Biochemist: We have a nanobody against a transcriptional regulator from [Clostridium] aminophilum, a protein with an XRE-family helix-turn-helix domain, a fold best known for binding DNA. The chain shown may be only one domain of it.
Target sequence: MNRELDTIGKRIRACRKDMGYSQETLAAMLYMKKTTICRYEKDEHDIPSSIIVDLAKALQTTPNYLLMGESHEDSWEEEVIRILDWIKDPAMRKLAIRQLQCIADMI
Starting nanobody sequence: EVQLVESGGGLVQPGGSLRLSCAASGRIDSSYHKGWYRQAPGKGRELVAGIFGSRGNTGYADSVKGRFTISRDNAKNTLYLQMNSLRPEDTAVYYCAFWGAVFIGNYVINLQYWGQGTLVTVSS

Computed backbone of the complex, before any changes:
């Protein structure tokens, strides 16, 4: 349990370690220099908002977690989204949404 | 459903070579990152080599640079790891992985596909 995850940089570093990336590997994923990642993790540079989004994608986390330290527990909204995304066929995904709409209309 | 099947692991002497293969049995978005992780007993998973996104730039862990080479055969939907100059500390279970994320509204859907792993043992 990391008790010092109170900054953006510390959360980036923790997520990077959880993913098994070196700083150089994360930098390569984002087309950046290793030194840039190092400075972000030390909170020595302001991070552009577009870079926060790219970091969240690479680190398999959310911009909200990186920026604010707020992780949300799995919710019924996330469960629904995961189920719909697992339906790879777009036509079947639309059908599933229409069935949900039918249930909603019955209320 | 995407399935990943690794092959090519085994026992090899120090200084030897192995080539790992990972055959994917489904369509995976080309924007996904793909790579090889390893996990030695008592340690966390480490990304040893990756091919990133649609642009395909590569990255390697410092411990394997110059010895390992990752490659992909798009026609066969197969990811490879060529491992040369193997050392005892390379002993681990090696996992093929594909991963990416999509944003849907305010939610991030993180997607990960993993193989079952193939054991590489480097010992005299």
């Amino acid at each position: 349990m990391n008790r010092e995850l109170d900054t953006i940089g510390k959360r980036i570093r923790a997520c990077r370690k959880d993913m098994g990336y070196s700083q150089e590997t994360l930098a390569a994923m984002l087309y950046m220099k290793k030194t840039t990642i190092c400075r972000y993790e030390k909170d020595e540079h302001d991070i552009p908002s577009s870079i926060i989004v790219d970091l969240a994608k690479a680190l398999q986390t959310t911009p909200n977690y990186l920026l604010m330290g707020e992780s949300h527990e799995d919710s019924w909204e996330e469960e629904v989204i995961r189920i719909l995304d697992w339906i790879k066929d777009p036509a079947m995904r639309k059908l599933a949404i229409r069935q949900l709409q039918c249930i909603a209309d019955m209320i | 459903e995407v399935q990943l099947v690794e092959s090519g692991g085994g026992l090899v002497q120090p200084g030897g070579s192995l080539r790992l293969s990972c055959a994917a049995s489904g369509r995976i978005d080309s924007s996904y990152h793909k790579g090889w992780y390893r996990q030695a007993p008592g340690k966390g998973r480490e990304l040893v080599a990756g091919i990133f996104g649609s642009r395909g730039n590569t990255g390697y862990a410092d411990s394997v640079k110059g010895r390992f080479t990752i490659s992909r055969d798009n026609a066969k939907n197969t990811l490879y790891l060529q491992m040369n100059s193997l050392r005892p500390e390379d002993t681990a279970v090696y996992y093929c992985a594909f991963w990416g994320a999509v944003f849907i509204g305010n939610y991030v859907i993180n997607l990960q596909y993993w193989g079952q792993g193939t054991l590489v043992t480097v010992s005299s």
How does the starting design sit?

Structural biologist: First, a caution: the poses and binding effects we discuss are all computed, and none has been measured at the bench. Residues are numbered straight along each chain, not by an antibody scheme. In the model, the nanobody covers several helices and the loops between them. From CDR1, His33 packs against the target's Met29. From CDR2, Phe52 lies on the target's Thr25, Ala28 and Met29, while Arg55 and Asn57 meet its Tyr31. CDR3 covers the most ground: Trp99, Gly100, Asn110 and Gln112 all contact the target's Gln60, a loop residue, and Phe103 sits among Val53, Lys57 and Pro63. Framework residues Tyr37 and Leu47 hydrogen-bond with the backbone of the target's Met19 and Gly20.

Biochemist: Take G100K first. It puts a long, positively charged side chain where CDR3 has none. What happens?

Structural biologist: This mutant comes out ahead in the prediction and becomes the baseline. Lys100 itself does little in its pose: it only grazes the target's Gln60, where Gly100 made a backbone hydrogen bond. The gains lie elsewhere. The binder's Asp62 forms a salt bridge with the target's Lys34, Ala101 reaches Gln60, and Phe103 reaches Ala56. Some packing by Tyr37, Phe52 and Trp99 is lost, so the contacts explain the result only in part.

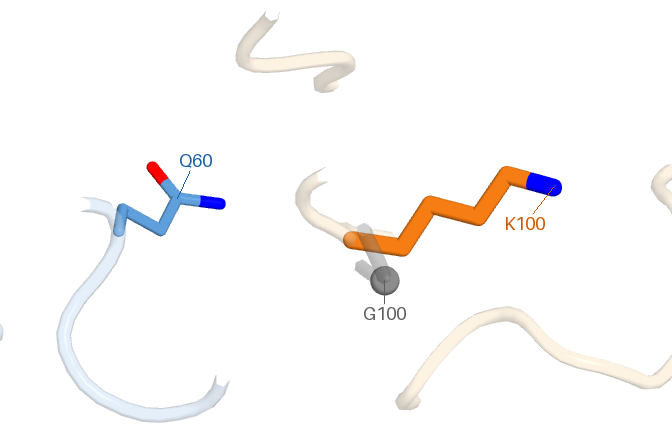
Close-up of G100K beside the target's Gln60, with the old side chain in gray, the new one in orange and the target's residue in blue. Dashes in these pictures mark polar contacts in a single prediction; the discussion ignores those that don't recur across predictions.

Biochemist: Now CDR2. What does R55Q do, trading a charged side chain for a neutral one next to the target's Tyr31?

Structural biologist: It comes out behind, so the baseline stands. Oddly, the contacts look no poorer: Gln55 still packs against the target's Tyr31 and adds a hydrogen bond to it, and the binder's Asn57 also bonds to that tyrosine. Arginine's positive charge is gone, which may matter, but the listed contacts don't explain the drop.

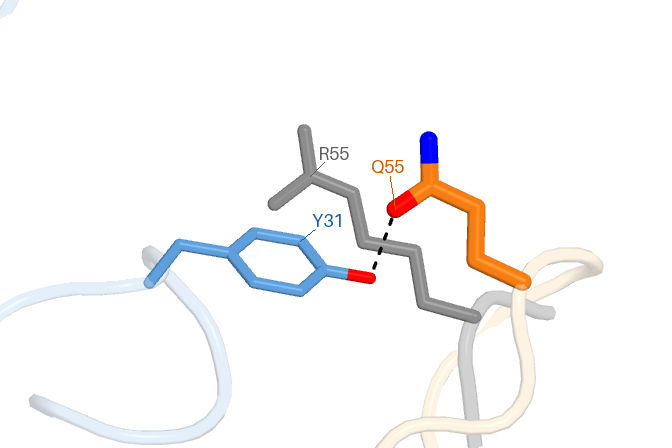
Close-up of R55Q beside the target's Tyr31.

Biochemist: The next mutant carries two substitutions, T58I in CDR2 and Q112N near the end of CDR3. How does the pair fare?

Structural biologist: The pair is predicted to do better than the baseline and replaces it. Residue 58 just brushes the target's Ala28, before and after. The visible change is at 112: the baseline's Gln112 hardly meets the target's Gln60, whereas Asn112 hydrogen-bonds to it. That polar match is a plausible reason, though the two substitutions were never separated.

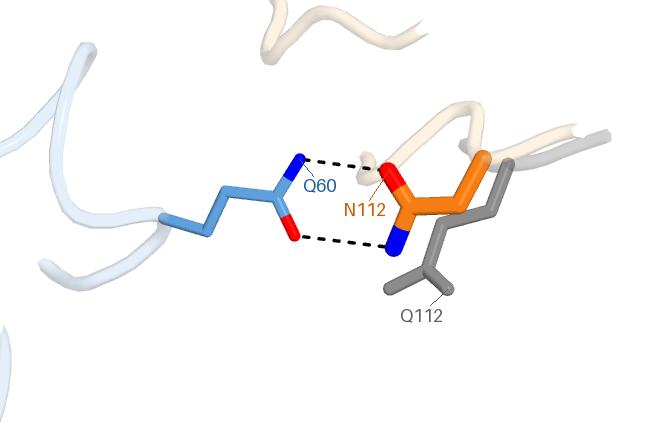
Close-up of Q112N beside the target's Gln60.

Biochemist: What about F52W with Y113L? One enlarges the CDR2 aromatic, and the other removes a CDR3 aromatic.

Structural biologist: That mutant falls far behind in the prediction, and the baseline is kept. Phe52 packs on the target's Ala28 and Met29; Trp52 keeps Met29, loses Ala28 and touches Tyr21 instead. Nearby, the binder's Leu47 loses its contact with Thr25. Perhaps the bulkier ring fits this patch less well. Residue 113 has no steady target contact in either form, but its share can't be ruled out.

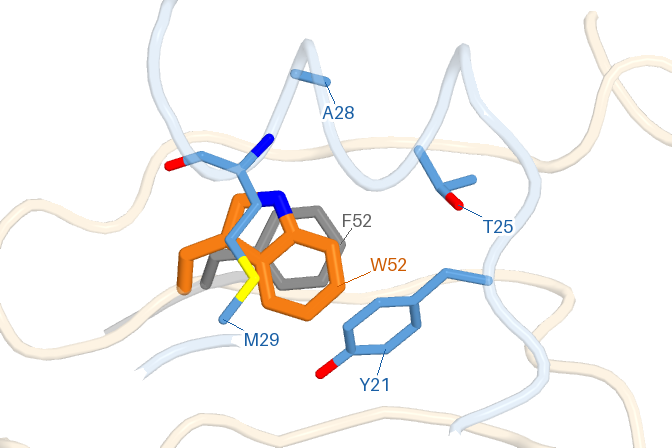
Close-up of F52W with the target's Tyr21, Thr25, Ala28 and Met29.

Biochemist: And A101K with Y113W? Ala101 is a small residue packed against the target's Lys57 and Gln60.

Structural biologist: Far behind again, so nothing is carried forward. The model doesn't settle on a trustworthy pose for this mutant, which leaves no new contacts to read. One likely problem is charge: Lys101 would put a positive group where alanine sits against the target's own Lys57. Y113W changes at the same time, so the blame stays shared.

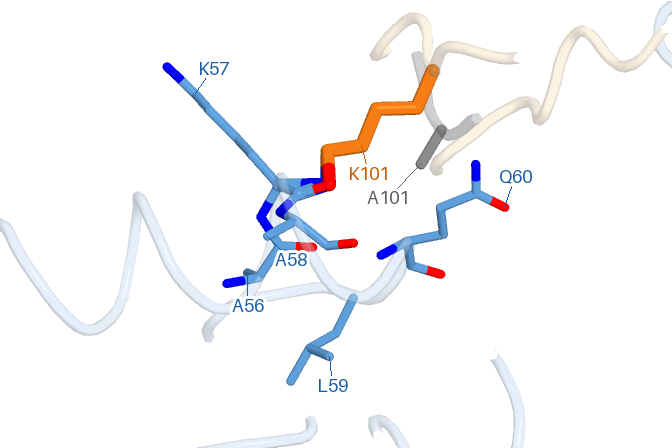
Close-up of A101K with the target's Ala56, Lys57, Ala58, Leu59 and Gln60.

Biochemist: Position 52 comes up again, this time as F52L, joined by R27V in CDR1. Does a smaller greasy side chain serve?

Structural biologist: By the prediction, this mutant is much worse than the baseline, which stays. Leu52 still packs on the target's Ala28 and Met29 and even adds Thr25, so its own contacts don't show the fault. The losses are elsewhere: Leu47 leaves Thr25, Asp62 loses its salt bridge with the target's Lys34, and Val108 leaves Thr62. Leucine lacks phenylalanine's aromatic ring, which may count, but R27V, at a position without steady contact, came along too.

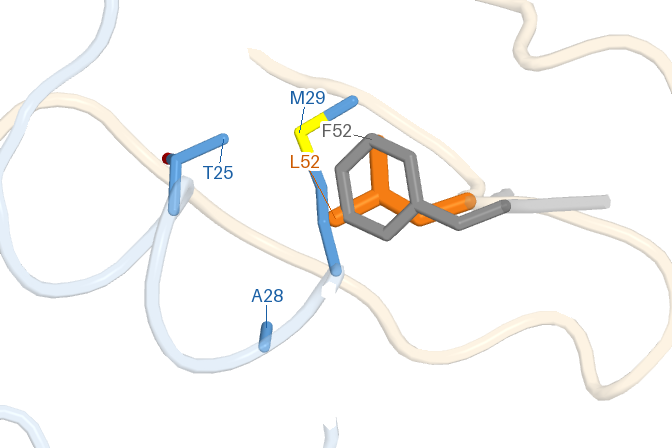
Close-up of F52L with the target's Thr25, Ala28 and Met29.

Biochemist: Then K100G with F103P. The first restores the original glycine, and the second replaces the CDR3 phenylalanine.

Structural biologist: It comes out behind, and the baseline holds. Phe103 had packed on the target's Val53, Ala56, Lys57 and Pro63; Pro103 touches nothing steadily. The baseline's Lys100 makes a backbone hydrogen bond to Gln60, and Gly100 doesn't recover it here. Losing a large aromatic from a mostly greasy patch is a likely cost, but the two changes can't be told apart.

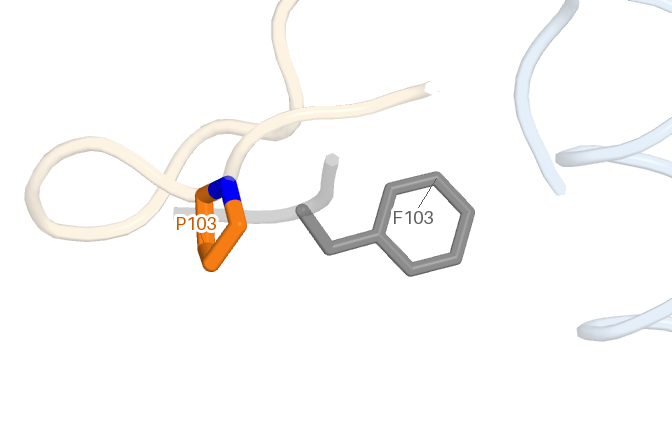
Close-up of F103P, with the old binder laid onto the new pose and no target residue close enough to be drawn.

Biochemist: Here is a single substitution, N112L. What does a purely greasy side chain do next to the target's Gln60?

Structural biologist: It falls far behind in the prediction, and the baseline remains. Asn112's hydrogen bond to the target's Gln60 disappears, and Leu112 has no steady contact. The binder's Asn110 picks up a bond to Gln60's backbone, but that doesn't make up for it. Since this is the only substitution, the inference is fairly direct: the spot favors a polar side chain, and leucine's can't hydrogen-bond.

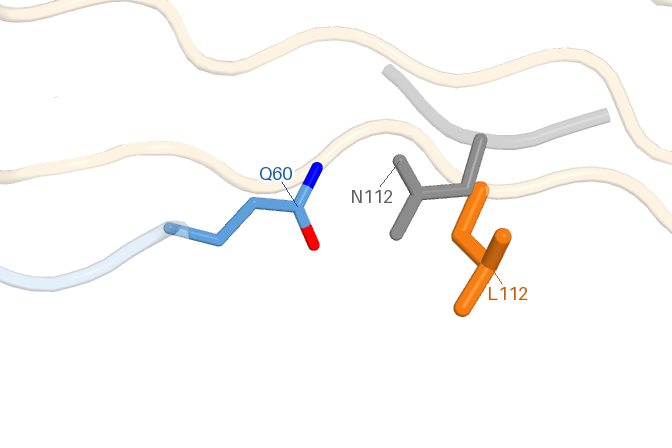
Close-up of N112L beside the target's Gln60.

Biochemist: Next, V108S and N110Y together, both in CDR3 beside the loop that holds the target's Gln60, Thr61 and Thr62.

Structural biologist: The mutant ranks behind, so the baseline doesn't change. Tyr110 looks busy: it keeps packing on Gln60 and adds hydrogen bonds to the backbone of Gln60 and Thr61. Ser108, however, only skims the target's Thr62, which Val108 had packed against. Serine is smaller and more polar than valine, so lost greasy contact may outweigh the new bonds, though the pair leaves that open.

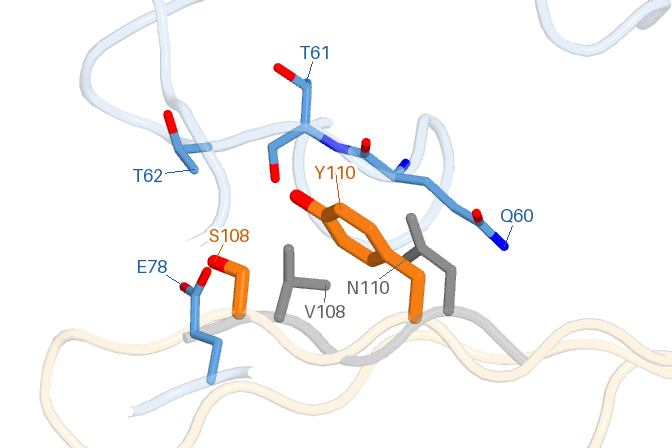
Close-up of N110Y and V108S with the target's Gln60, Thr61, Thr62 and Glu78.

Biochemist: What of H33V with F52W? Both residues pack on the target's Met29 in the baseline.

Structural biologist: Far behind, and the baseline stays. No reliable pose emerges, so the replacement contacts are unknown. What we can say is that both partners of Met29 are altered at once, and that F52W also did badly in its earlier pairing. The separate effect of H33V can't be judged.

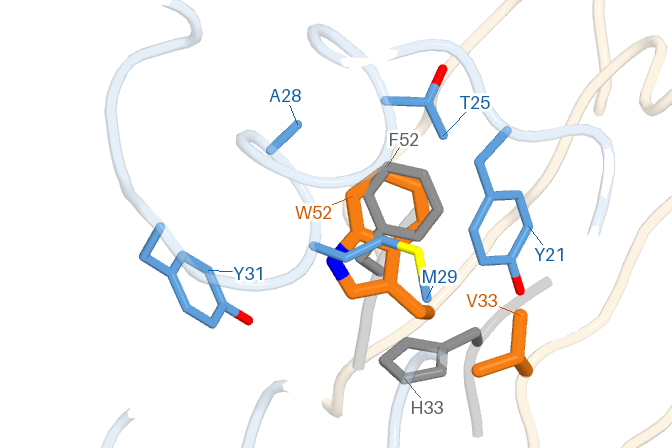
Close-up of F52W and H33V with the target's Tyr21, Thr25, Ala28, Met29 and Tyr31.

Biochemist: F52Y is a gentler change, adding just a hydroxyl to the ring. It arrives with F103T. How does that do?

Structural biologist: Very poorly: the prediction puts it far behind, and the baseline is retained. Tyr52 still packs on the target's Ala28 and Met29, so little changes there. Thr103 merely grazes Lys57, where Phe103 had also covered Val53, Ala56 and Pro63. Threonine is too small to fill that space, which is the likelier cause, but F52Y isn't cleared.

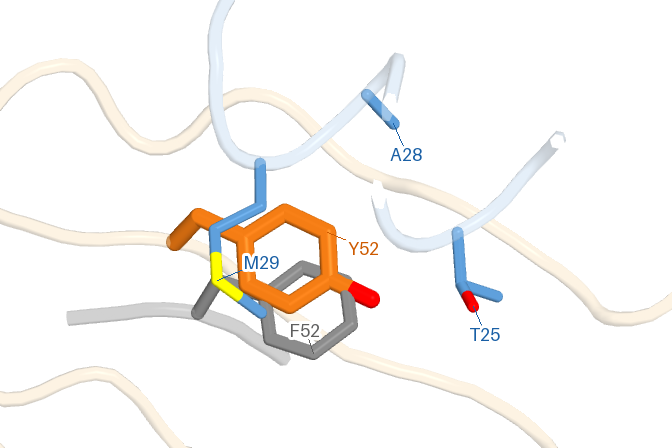
Close-up of F52Y with the target's Thr25, Ala28 and Met29.

Biochemist: Now K100Q with V108P, which removes the charge at 100 and puts a proline at 108.

Structural biologist: This one comes out about level with the baseline, which is kept. Gln100 only brushes the target's Gln60, losing the backbone hydrogen bond made at Lys100. Pro108 still packs on Thr62, as valine did. That preserved greasy contact fits an even result.

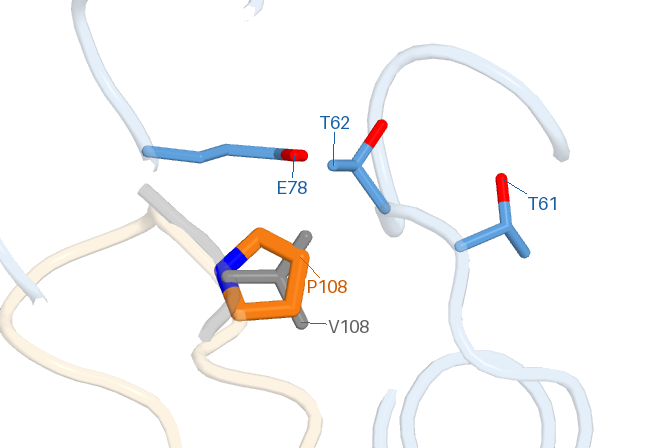
Close-up of V108P with the target's Thr61, Thr62 and Glu78.

Biochemist: And V108P alone, with Lys100 left in place?

Structural biologist: Also roughly even, so the baseline stays. Pro108 packs on the target's Thr62 and reaches His72, and the binder's Ile109 gains Glu78. Against that, Leu47 loses Thr25 and Phe103 loses Ala56. Gains and losses seem to balance, and proline appears tolerable at 108.

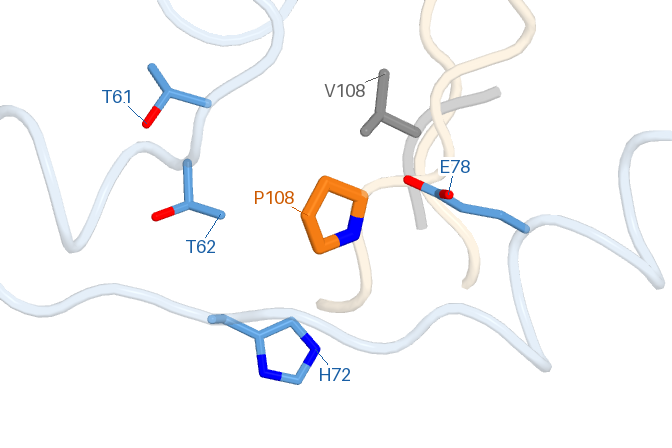
Close-up of V108P with the target's Thr61, Thr62, His72 and Glu78.

Biochemist: Consider A101W and F103S, which place a large aromatic at 101 and take one away at 103.

Structural biologist: The mutant comes out behind, and the baseline is unchanged. Trp101 does find partners, packing on the target's Met29, Lys57 and Ala58, though it gives up Gln60. Ser103 has no steady contact at all. An aromatic two residues away apparently doesn't replace Phe103, but we can't divide the loss between the two.

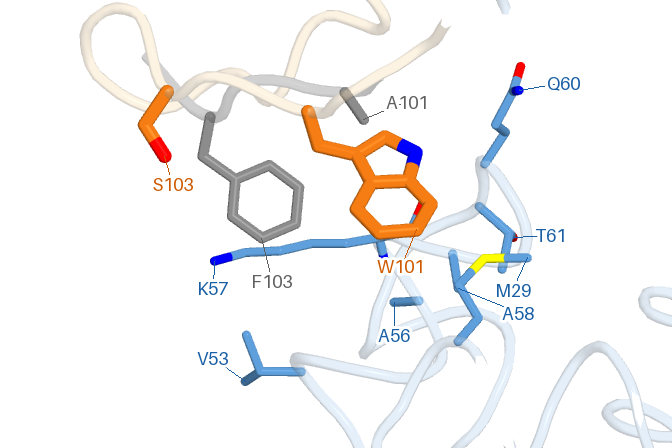
Close-up of A101W and F103S with the target's Met29, Val53, Ala56, Lys57, Ala58, Gln60 and Thr61.

Biochemist: Then N106D with V108I: a new negative charge, and one more carbon on the side chain at 108.

Structural biologist: It comes out ahead in the prediction and becomes the baseline. Val108 packed on Thr62 alone; Ile108 packs on the target's Gln60, Thr61 and Thr62. Asp106 lightly touches Thr62 and Arg82, where Asn106 had no steady contact. The binder's Trp99 gains Met29, and Tyr107 moves from Glu77 to Glu79 and Ile83. The larger greasy side chain at 108 is the clearest gain, and opposite charges at 106 and Arg82 may help, but the two substitutions are untested apart.

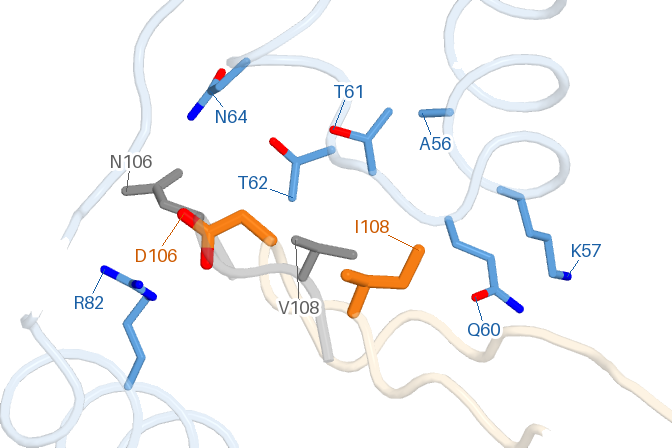
Close-up of V108I and N106D with the target's Ala56, Lys57, Gln60, Thr61, Thr62, Asn64 and Arg82.

Biochemist: Back to CDR1 with H33W, alone this time. Does more aromatic surface help against the target's Met29?

Structural biologist: No, it falls far behind, and the baseline stays. Trp33 keeps Met29 and adds Ala58, yet its neighbors suffer: Arg55 leaves the target's Tyr31, Asn57 loses its bond to Met29's backbone, and Trp99 leaves Tyr21. Tryptophan's size probably disturbs the surrounding contacts.

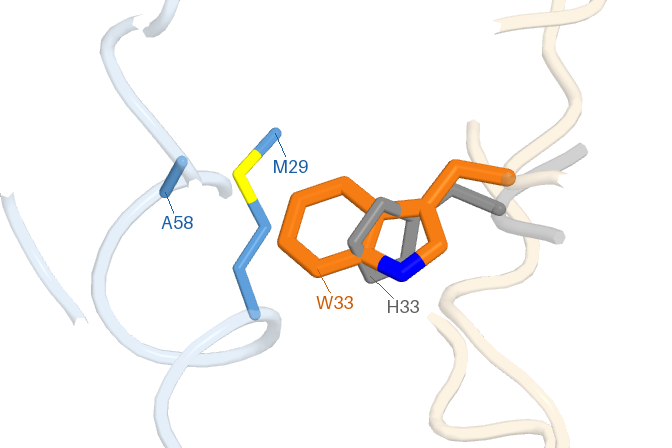
Close-up of H33W with the target's Met29 and Ala58.

Biochemist: What does N57D do? The side chains are nearly the same size, but aspartate is negatively charged.

Structural biologist: It ranks behind, so the baseline remains. Asn57's side chain hydrogen-bonds to the backbone of the target's Ala28 and Met29 and packs on Tyr31. Asp57 just skims Ala28 and Tyr31, with neither bond kept. With size almost constant, the change from neutral amide to charged acid is the likely cause.

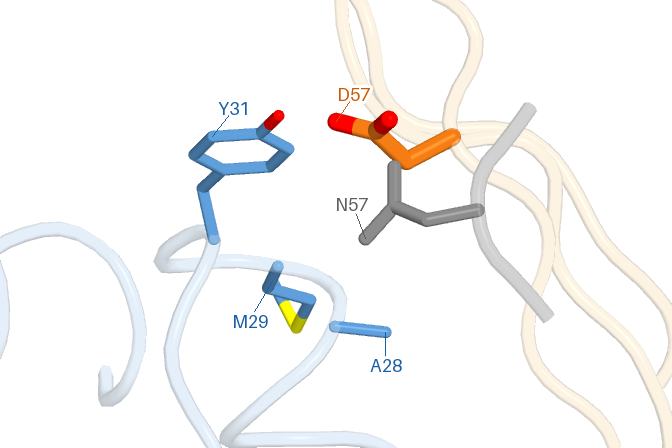
Close-up of N57D with the target's Ala28, Met29 and Tyr31.

Biochemist: And Y107W with N112D, both in CDR3?

Structural biologist: This mutant comes out behind as well, and the baseline is kept. Trp107 exchanges the target's Glu79 and Ile83 for Glu78 and Arg82. Asp112 loses the hydrogen bond to Gln60; Asn110 gains one there, and Trp99 lets go of Met29. The lost bond at 112 recalls N112L, but here Y107W may share the blame.

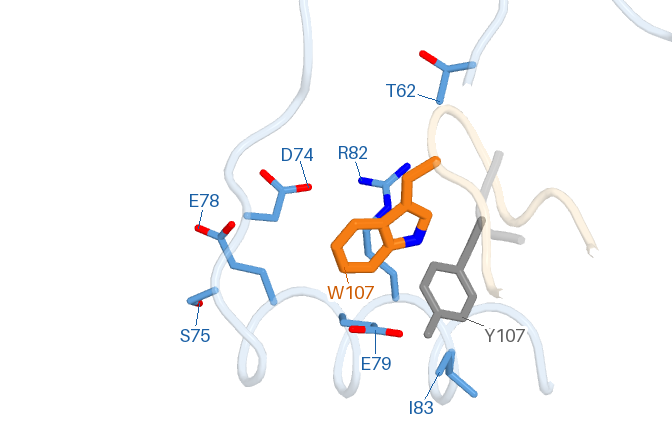
Close-up of Y107W with the target's Thr62, Asp74, Ser75, Glu78, Glu79, Arg82 and Ile83.

Biochemist: So which design stands as the overall best, and what does it carry?

Structural biologist: The best is the baseline set by N106D with V108I. It holds G100K, T58I, Q112N, N106D and V108I, and it is predicted to be far better than the start.
Final nanobody sequence: EVQLVESGGGLVQPGGSLRLSCAASGRIDSSYHKGWYRQAPGKGRELVAGIFGSRGNIGYADSVKGRFTISRDNAKNTLYLQMNSLRPEDTAVYYCAFWKAVFIGDYIINLNYWGQGTLVTVSS

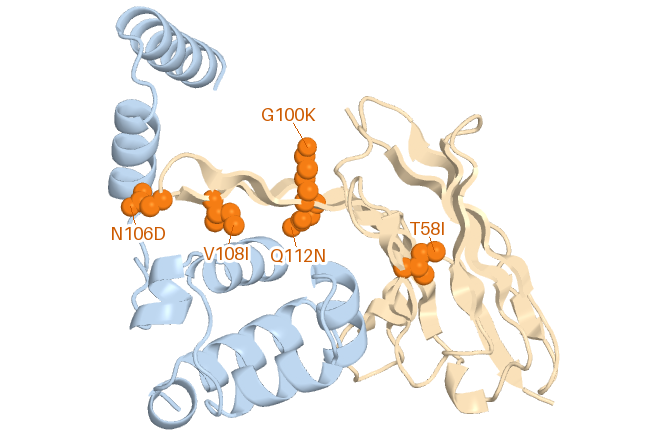
The whole final complex, with the target in pale blue, the binder in pale orange and the side chains that differ from the start as orange spheres.

Biochemist: What, then, does this target want from a binder?

Structural biologist: The predictions favor greasy contact framed by well-placed polar groups. Phenylalanine at 103 suits the patch of Val53, Ala56, Lys57 and Pro63; proline, threonine and serine all lose that packing and rank lower, though always alongside another substitution. Phenylalanine is also favored at 52, facing Ala28 and Met29. Tryptophan, leucine and tyrosine do badly there, again only in pairs.

At 108, a greasy side chain suits the threonine loop: isoleucine appears in the best design, proline holds level, and serine sits in a weaker pair. At 112, asparagine matches Gln60. Leucine is clearly disfavored, and aspartate loses the same bond in a mixed result. Asparagine at 57 is worth keeping for its bonds to the target's backbone, as are histidine at 33, where tryptophan is too disruptive, and arginine at 55, for reasons the contacts don't reveal.

Lysine at 100 is favored over the original glycine, though its own contacts are thin. At 101, small alanine is the safer choice, since lysine and tryptophan both appear in weaker pairs. The things to avoid, then, are small side chains at 103, oversized ones at 33, a negative charge at 57 and a greasy side chain at 112.